# Swaps in an antibody Fv against a Rouxiella aceris monooxygenase

The target is the antibiotic biosynthesis monooxygenase from Rouxiella aceris.

Target sequence: MEVRIVAPLTVKPEFVEEVTQTLLTIVAASREELGCLQYDLHREIGSSNSFIFYERWRSEEAVAQHEDTEHFKHFVSQLEGKLEKIEIKKMKVLA

Starting Fv, with heavy chain (HC) and light chain (LC) each numbered sequentially: VH: QVQLVESGGGVVQPGRSLRLSCAASGFDVELYTMHWVRQAPGKGLEWVAIIIALVDTTYYADSVKGRFTISRDNSKNTLHLQMNSLRAEDTAIYYCARNYVEEKKSYNDYALGVWGQGTTVTVSS VL: QSVLTQPPSVSEAPRQRVTISCSGSSSKFGKLAINWYQQFPGKAPKLLIYYNNKRPSGVSDRFSGSKSGTSASLAISGLQSEDEAYYYCAAWDSSLNEMVFGGGTKLTVL

Computed backbone of the complex, before any changes:
């Protein structure tokens, strides 16, 4: 049913300003998708280059549709080579 | 130094399976879009499959769809191509390739900037 | 079967300039970013040009790319015998989620 995603990422220091713009752009585009319930970007407190996405999607199909959008494909292309680390944790609500 | 090294090629009979591996060094395979490209003897380049950076999204050439599976093992930093139901027309050198990334902003062109040396697959009875 | 068409071969004298063409359908070609690869016999391809006209670090400025209408070109100036190779154009078609290669062009330096 509803799928939640937590995606922490660490940006190479020399790309932080550029990547921040890319991250803000995907937030705006993702929020326009019918399957998107919530799409928030956070910067980790105490860090200049660590960010966390928190996302809520209506279904697994909604996540798959999001990953097939042009704005998501463009987002991925913009990030290649500019990250130190990323994790994507897809979750189901238990409580 | 960024490098790709393919392995797992060989001679197999039609209908059999083969698994190719591509060992990556100098970068994490999870963070980059990766491809398989093949070249039959005396022929041009043919794209086979892609796995998108950061996610598990994959796409395949029509000629291999349903038979081949691209995947990566992030813990071993390797890319794989599982090839099932092999046919004579799958005979080729198989190259592993990574997207070219430009330090300056780039466009979504999927140019292949890093290539392995290739591994040869021969499907013959 | 490629949606990108290249001549099978071209030849030109040393120190001269040669162009290799790559053409496609009028309905799609304008949206494609054209990449060019050089391949010597028995070797892996090497990226020469990306995004129509950009050169990766380490590629000689003797190589240049251009795109107009339904055609793209790779130009090689100051031809050297070491430029004898196969040259491929390629593009990602985002509407079909596939990469296509041209058939390749054999360059002979006479």
């Amino acid at each position: 049913m509803e799928v939640r995603i937590v995606a922490p990422l660490t940006v190479k220091p020399e790309f932080v300003e550029e990547v921040t713009q890319t991250l803000l752009t995907i937030v705006a585009a993702s929020r326009e998708e019918l399957g998107c319930l919530q799409y928030d970007l956070h910067r980790e407190i105490g860090s200049s280059n660590s960010f966390i996405f928190y996302e809520r999607w209506r279904s697994e199909e909604a996540v798959a549709q999001h990953e097939d959008t042009e704005h998501f494909k463009h987002f991925v292309s913009q990030l290649e080579g500019k990250l130190e680390k990323i994790e994507i944790k897809k979750m189901k609500v238990l409580a | 130094q960024v490098q790709l090294v393919e392995s797992g090629g060989g001679v197999v009979q039609p209908g059999r399976s083969l698994r190719l591996s591509c060992a990556a060094s100098g970068f994490d395979v999870e963070l980059y879009t990766m491809h398989w490209v093949r070249q039959a003897p005396g022929k041009g380049l043919e794209w086979v499959a892609i796995i998108i950076a950061l996610v598990d999204t994959t796409y395949y050439a029509d000629s291999v769809k349903g038979r081949f599976t691209i995947s990566r093992d992030n813990s071993k930093n390797t890319l794989h191509l599982q090839m099932n139901s092999l046919r004579a027309e799958d005979t080729a050198i198989y190259y592993c390739a990574r997207n070219y990334v430009e330090e300056k902003k780039s466009y979504n062109d999927y140019a292949l900037g890093v290539w392995g040396q290739g591994t040869t697959v021969t499907v013959s009875s | 079967q490629s949606v990108l068409t290249q001549p099978p071969s071209v030849s030109e004298a040393p120190r001269q300039r040669v162009t290799i063409s790559c053409s496609g359908s009028s309905s799609k070609f304008g949206k494609l970013a054209i990449n060019w690869y050089q391949q010597f016999p028995g070797k892996a391809p090497k990226l020469l040009i990306y995004y129509n006209n950009k050169r990766p670090s380490g590629v000689s400025d003797r190589f240049s790319g251009s795109k107009s209408g339904t055609s793209a070109s790779l130009a090689i100036s100051g031809l050297q015998s070491e430029d004898e190779a196969y040259y491929y154009c390629a593009a990602w078609d985002s509407s079909l989620n596939e990469m296509v290669f041209g058939g390749g062009t054999k360059l002979t330096v006479l």

Every structure here, and every call on whether a swap strengthens, weakens or maintains binding, comes from computation and not from measurement.

## The HC loops and LC CDR-L3

The variant with HC Thr33 to Pro is predicted to bind the target worse than its parent, the starting Fv. Neither settles into a reliable pose, so there are no contacts to compare. Proline removes a hydroxyl and a backbone NH from CDR-H1 and restricts the loop's shape, any of which could matter.

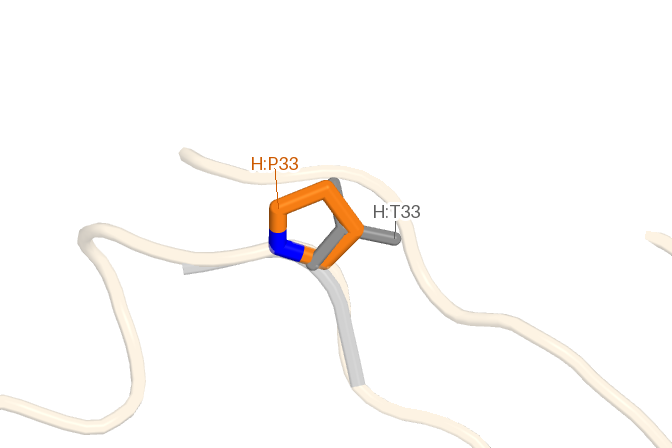
HC Thr33 to Pro, with the old binder laid onto the new pose, the old side chain gray and the new one orange; target residues, otherwise blue, are too distant to be drawn. Dashes in these pictures mark polar contacts in a single prediction; some don't hold up in repeat predictions, and the text doesn't count them.

Carrying HC Leu31 to Tyr, the Fv is probably a weaker binder than the parent. The swap puts a larger, aromatic side chain in CDR-H1, but the docking stays uncertain and offers no explanation.

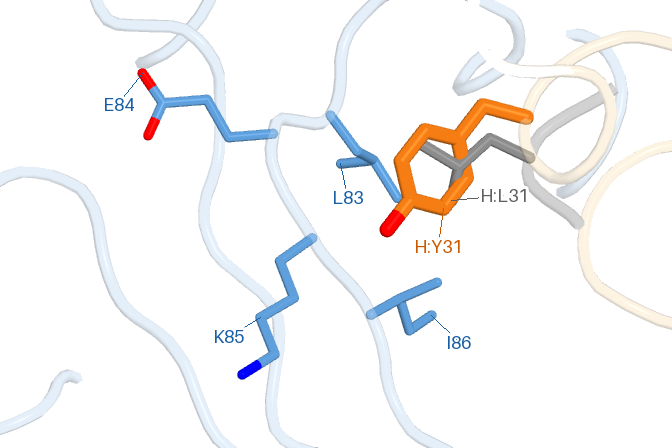
HC Leu31 to Tyr, with target Leu83, Glu84, Lys85 and Ile86.

After HC Ser106 to His, predicted affinity for the target is reduced. An imidazole replaces a small hydroxyl in CDR-H3, again without a trustworthy pose to interpret.

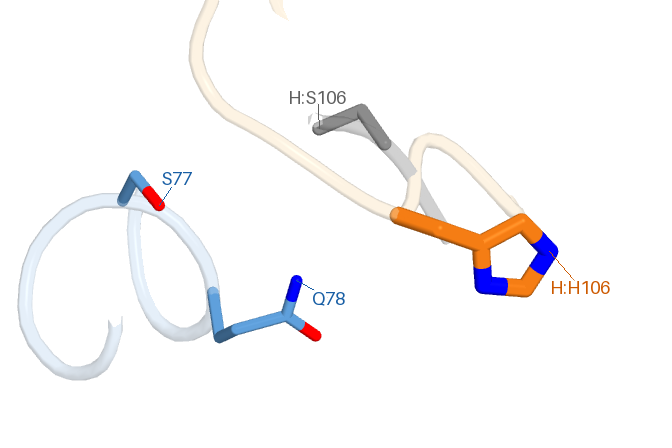
HC Ser106 to His, beside target Ser77 and Gln78.

Within CDR-H3, swapping HC Asn108 to Ala decreases the computed affinity. Alanine gives up an amide capable of hydrogen bonding, though the model is too unsure to name a lost partner.

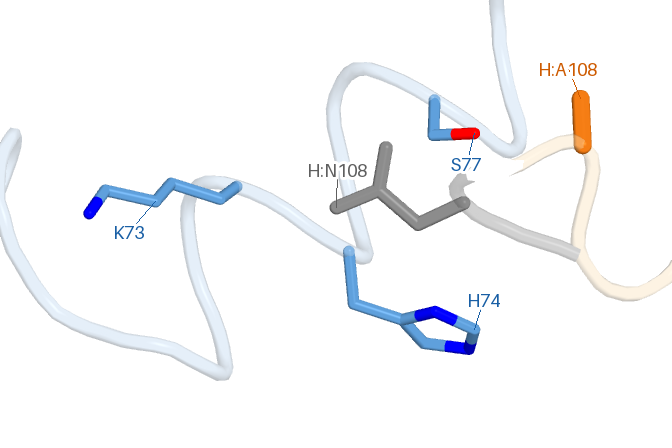
HC Asn108 to Ala, with target Lys73, His74 and Ser77.

The Fv with HC Tyr32 to Ile and LC Asn97 to Ser is expected to bind less avidly than the parent. Side chains shrink in both CDR-H1 and CDR-L3. The placement remains unresolved, and neither swap can be blamed separately.

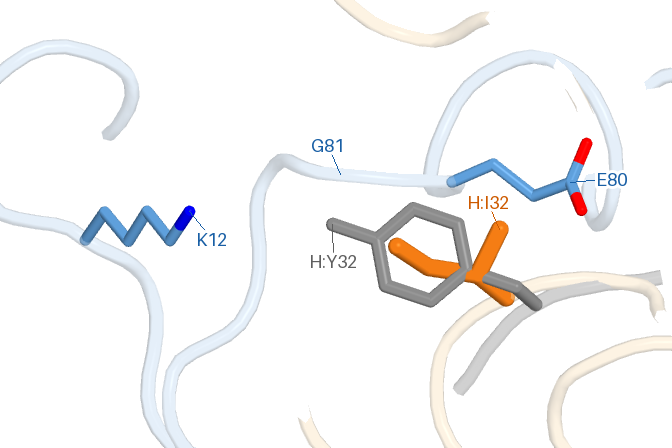
HC Tyr32 to Ile, near target Lys12, Glu80 and Gly81.

The variant pairing HC Leu31 to Tyr with HC Thr57 to Met is modelled to bind worse. It also lacks a dependable pose. Tyr31 is unfavorable alone, and methionine in CDR-H2 does not rescue it. The starting Fv remains the parent.

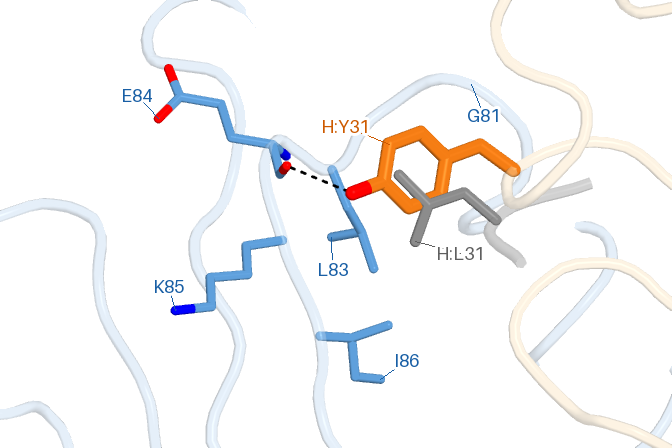
HC Leu31 to Tyr in the double swap, with target Gly81 and Leu83 through Ile86.

## CDR-H2

Carrying HC Leu54 to Phe, the Fv is predicted to be a far stronger binder than the parent. A credible pose now appears, with the ring nestled against target Val76 and Leu79 from a helix, Leu83 from a loop and Ile86 from a strand. These side chains form a hydrophobic patch. Leucine is also nonpolar, so the likely advantage is size and shape: a broad, rigid ring can cover more of the patch and may anchor the Fv in one orientation. This variant becomes the parent.

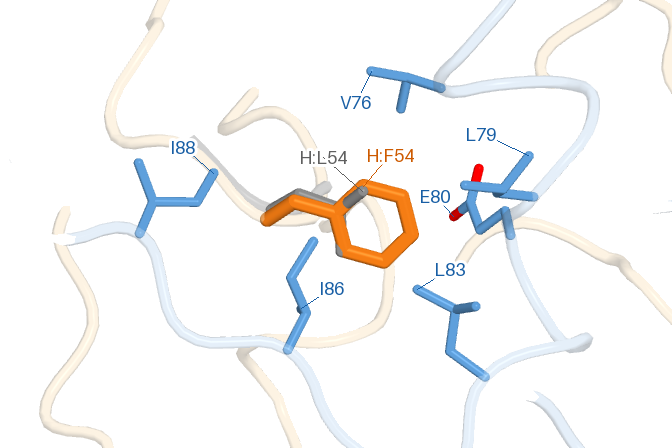
HC Leu54 to Phe, among target Val76, Leu79, Glu80, Leu83, Ile86 and Ile88.

## CDR-H3 and the surroundings of target Glu80

After HC Lys104 to Arg, computed affinity is essentially unchanged. Neither side chain keeps a lasting contact with the target, so this CDR-H3 swap preserves the charge at a position that seems to contribute little. The parent keeps Lys104.

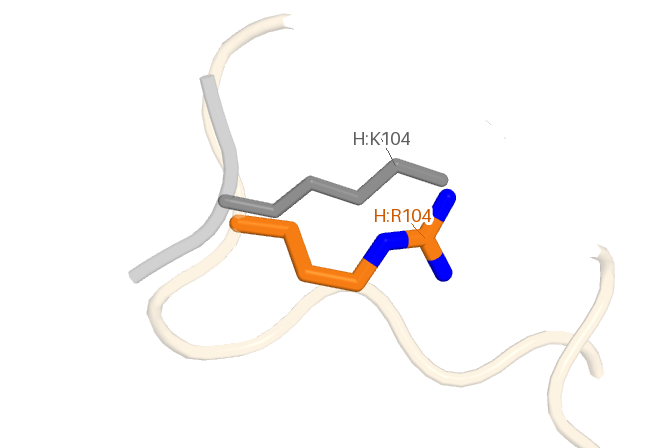
HC Lys104 to Arg, with no target residue near enough to be drawn.

Together, HC Thr33 to Ile and HC Ser106 to His do not appreciably alter predicted affinity. In the parent, HC Thr33 hydrogen bonds to target Glu80 through both backbone and side chain. Isoleucine keeps the backbone bond and trades the other for packing against target Val76 and Glu80. HC Ser106 bonds to the backbone of target Ser77 and rests against Gln78, whereas histidine only grazes Gln78.

Elsewhere, LC Ser94 gains a backbone hydrogen bond to target Lys73 and LC Asn97 gains a hydrogen bond to target Asp68, while HC Ala53 loses its packing against target Glu80. Gains and losses may cancel, and neither swap is kept.

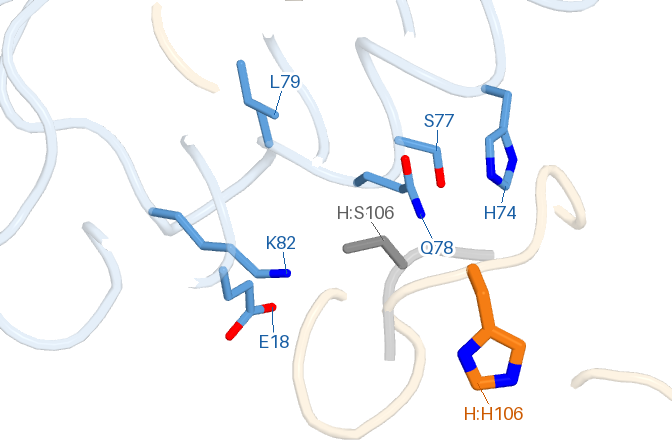
HC Ser106 to His, with target residues including His74, Ser77, Gln78 and Leu79.

The Fv with HC Thr33 to Arg and HC Tyr59 to Asp is expected to bind far less avidly than the parent. HC Arg33 retains the backbone bond to target Glu80, replaces the hydroxyl's bond with a salt bridge, and lies against target Ser77 and Glu80. In CDR-H2, Asp59 exchanges tyrosine's hydrogen bond to target Asp68 for a salt bridge with target Lys73.

The neighbors shift as well. HC Tyr32 and Ile52 gain packing against target Glu80 and Phe72, respectively, but HC Leu31 leaves target Lys85, and target Glu80 loses both its packing with HC Ala53 and its hydrogen bond from HC Asn99. The new salt bridges may not repay that disruption and the cost of stripping water from the charges. Each swap's share is unknown, and both are dropped.

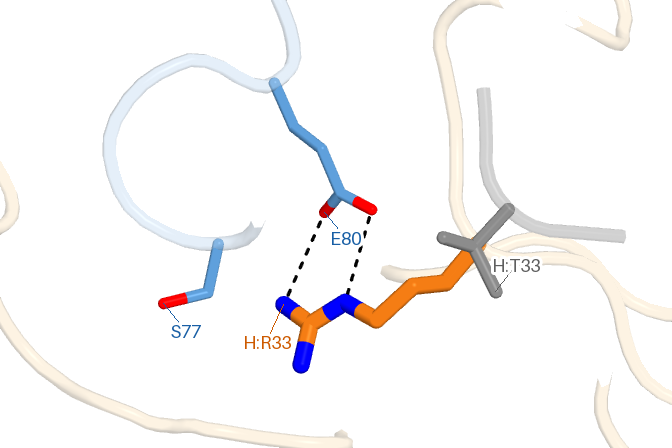
HC Thr33 to Arg, beside target Ser77 and Glu80.

## The hydrophobic patch and its neighboring loop

The variant with HC Phe54 to Ser and HC Asn108 to Tyr is predicted to bind worse than the parent. Serine touches only target Ile86, giving up Val76, Leu79 and Leu83. HC Tyr108 loses asparagine's hydrogen bond to target Ser77, but bonds to target Glu70 and lies along Lys73, His74 and Ser77. Uncovering the patch plausibly outweighs these additions, although the pair does not reveal what Tyr108 does alone.

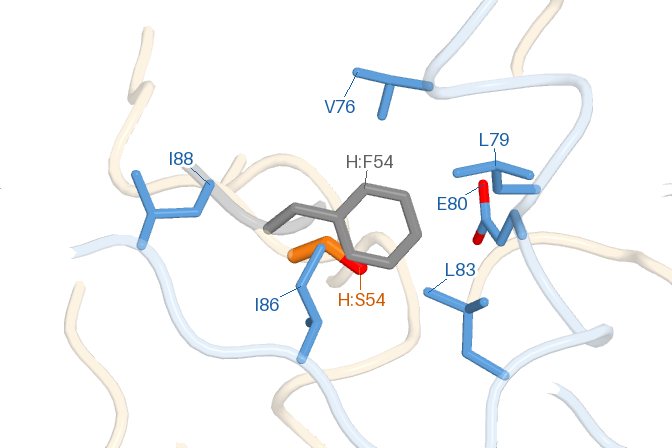
HC Phe54 to Ser, with target Val76, Leu79, Glu80, Leu83, Ile86 and Ile88.

Carrying HC Phe54 to Gln, the Fv is modelled as a far weaker binder than the parent. Glutamine still reaches target Leu83 and Ile86 and adds a hydrogen bond to the backbone of Val76, but the packing against Val76 and Leu79 is gone. This single swap suggests that a flexible polar amide is a poor substitute for a ring here, even when it finds a bonding partner. Phe54 stays.

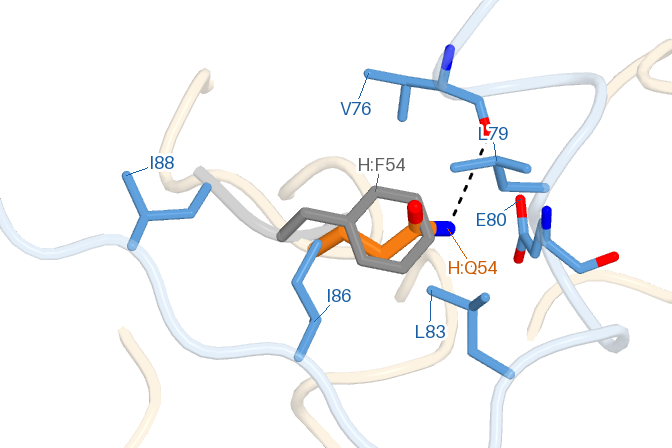
HC Phe54 to Gln, among target Val76, Leu79, Glu80, Leu83, Ile86 and Ile88.

After HC Thr33 to Asp, predicted affinity is sharply reduced. The Fv no longer docks convincingly, even with HC Phe54 present. Aspartate puts a negative charge where threonine bonds to target Glu80, so repulsion between carboxylates is the likely cause. That reading fits the tolerance of neutral isoleucine in its double swap. The parent is retained.

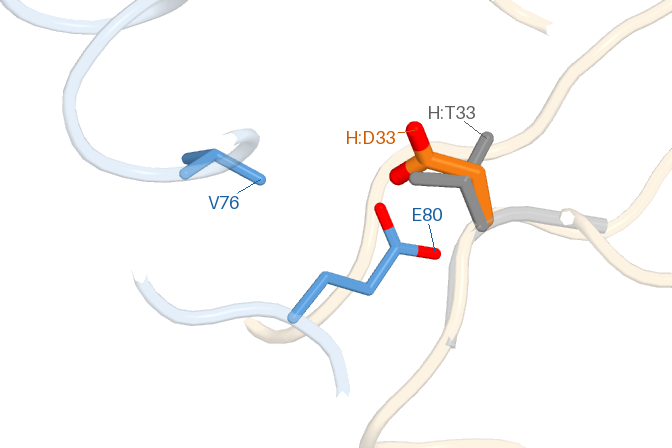
HC Thr33 to Asp, with the variant laid onto the parent's pose beside target Val76 and Glu80.

## CDR-H1 and CDR-H3

Swapping HC Glu30 to Gln together with HC Ser106 to Asp increases the computed affinity. HC Glu30 has no persistent partner, whereas glutamine packs against target Ile86 and hydrogen bonds to its backbone. An amide can donate a hydrogen bond, which a charged carboxylate cannot, and that may suit this strand. HC Asp106 gives up serine's bond to the backbone of target Ser77 and only brushes target His74 and Gln78. The contacts make Gln30 a plausible contributor, but neither swap is tested alone, so the gain belongs to the pair. Both pass into the new parent.

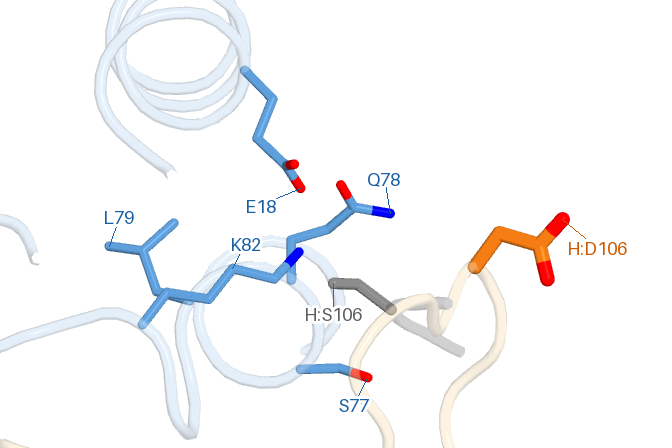
HC Ser106 to Asp, with target Glu18, Ser77, Gln78, Leu79 and Lys82.

The Fv with HC Lys104 to Arg is expected to bind about as avidly as this new parent. Lysine still has no stable contact, and arginine merely skims target Lys82, apparently too lightly to matter. The swap is not kept.

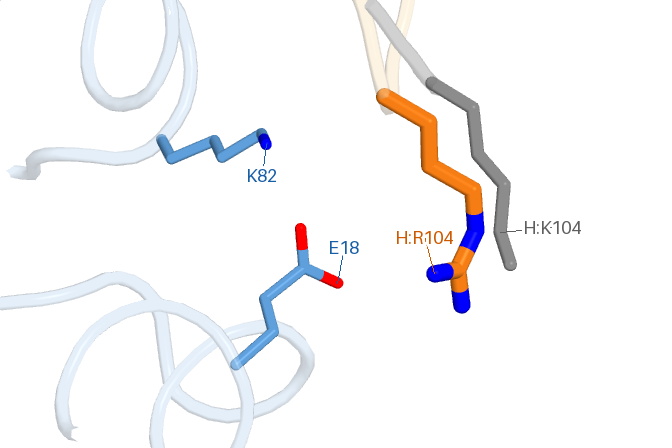
HC Lys104 to Arg, near target Glu18 and Lys82.

## The whole interface

The best design carries HC Glu30 to Gln, Leu54 to Phe and Ser106 to Asp. It has a confidently modelled interface and is predicted to bind far better than the starting Fv.

Final sequence: VH: QVQLVESGGGVVQPGRSLRLSCAASGFDVQLYTMHWVRQAPGKGLEWVAIIIAFVDTTYYADSVKGRFTISRDNSKNTLHLQMNSLRAEDTAIYYCARNYVEEKKDYNDYALGVWGQGTTVTVSS VL: QSVLTQPPSVSEAPRQRVTISCSGSSSKFGKLAINWYQQFPGKAPKLLIYYNNKRPSGVSDRFSGSKSGTSASLAISGLQSEDEAYYYCAAWDSSLNEMVFGGGTKLTVL

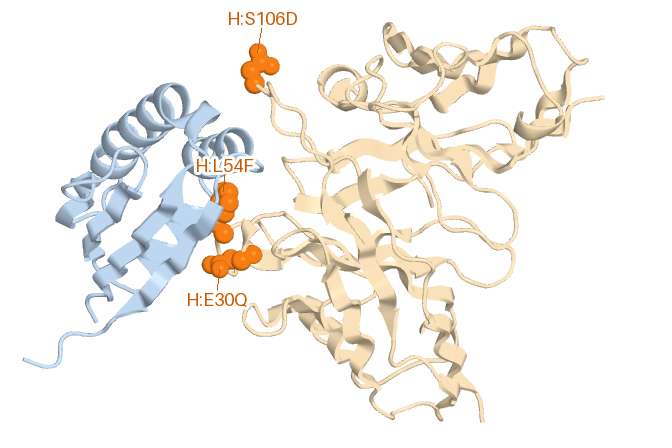
The final complex, with the target pale blue, the Fv pale orange and the changed side chains, HC Gln30, Phe54 and Asp106, as orange spheres.

Above all, the predictions favor a large, nonpolar aromatic side chain at HC position 54, covering target Val76, Leu79, Leu83 and Ile86. Phenylalanine fares far better there than leucine or glutamine. Nearby, HC Ile52 and Val55 extend the nonpolar contact over target Val76 and Phe72.

The other focus is target Glu80, hydrogen bonded by HC Thr33 and Asn99 and flanked by HC Ala53, Phe54 and Val101. A modest, uncharged side chain that preserves the backbone bond appears to suit HC position 33. Hydrogen bonds complete the site: HC Gln30 to target Ile86, HC Thr57 to target Glu67, HC Tyr59 to target Asp68, the HC Tyr107 backbone to target Ser77, and LC Asn97 to target Lys73. The predictions favor HC Gln30 and Asp106 as a pair and accept either lysine or arginine at HC position 104.

They argue against small or polar side chains at HC position 54, aspartate or proline at HC position 33, and the combination of HC Arg33 with Asp59. In these models, a new hydrogen bond or salt bridge does not make up for uncovering the hydrophobic patch or unsettling the network around target Glu80.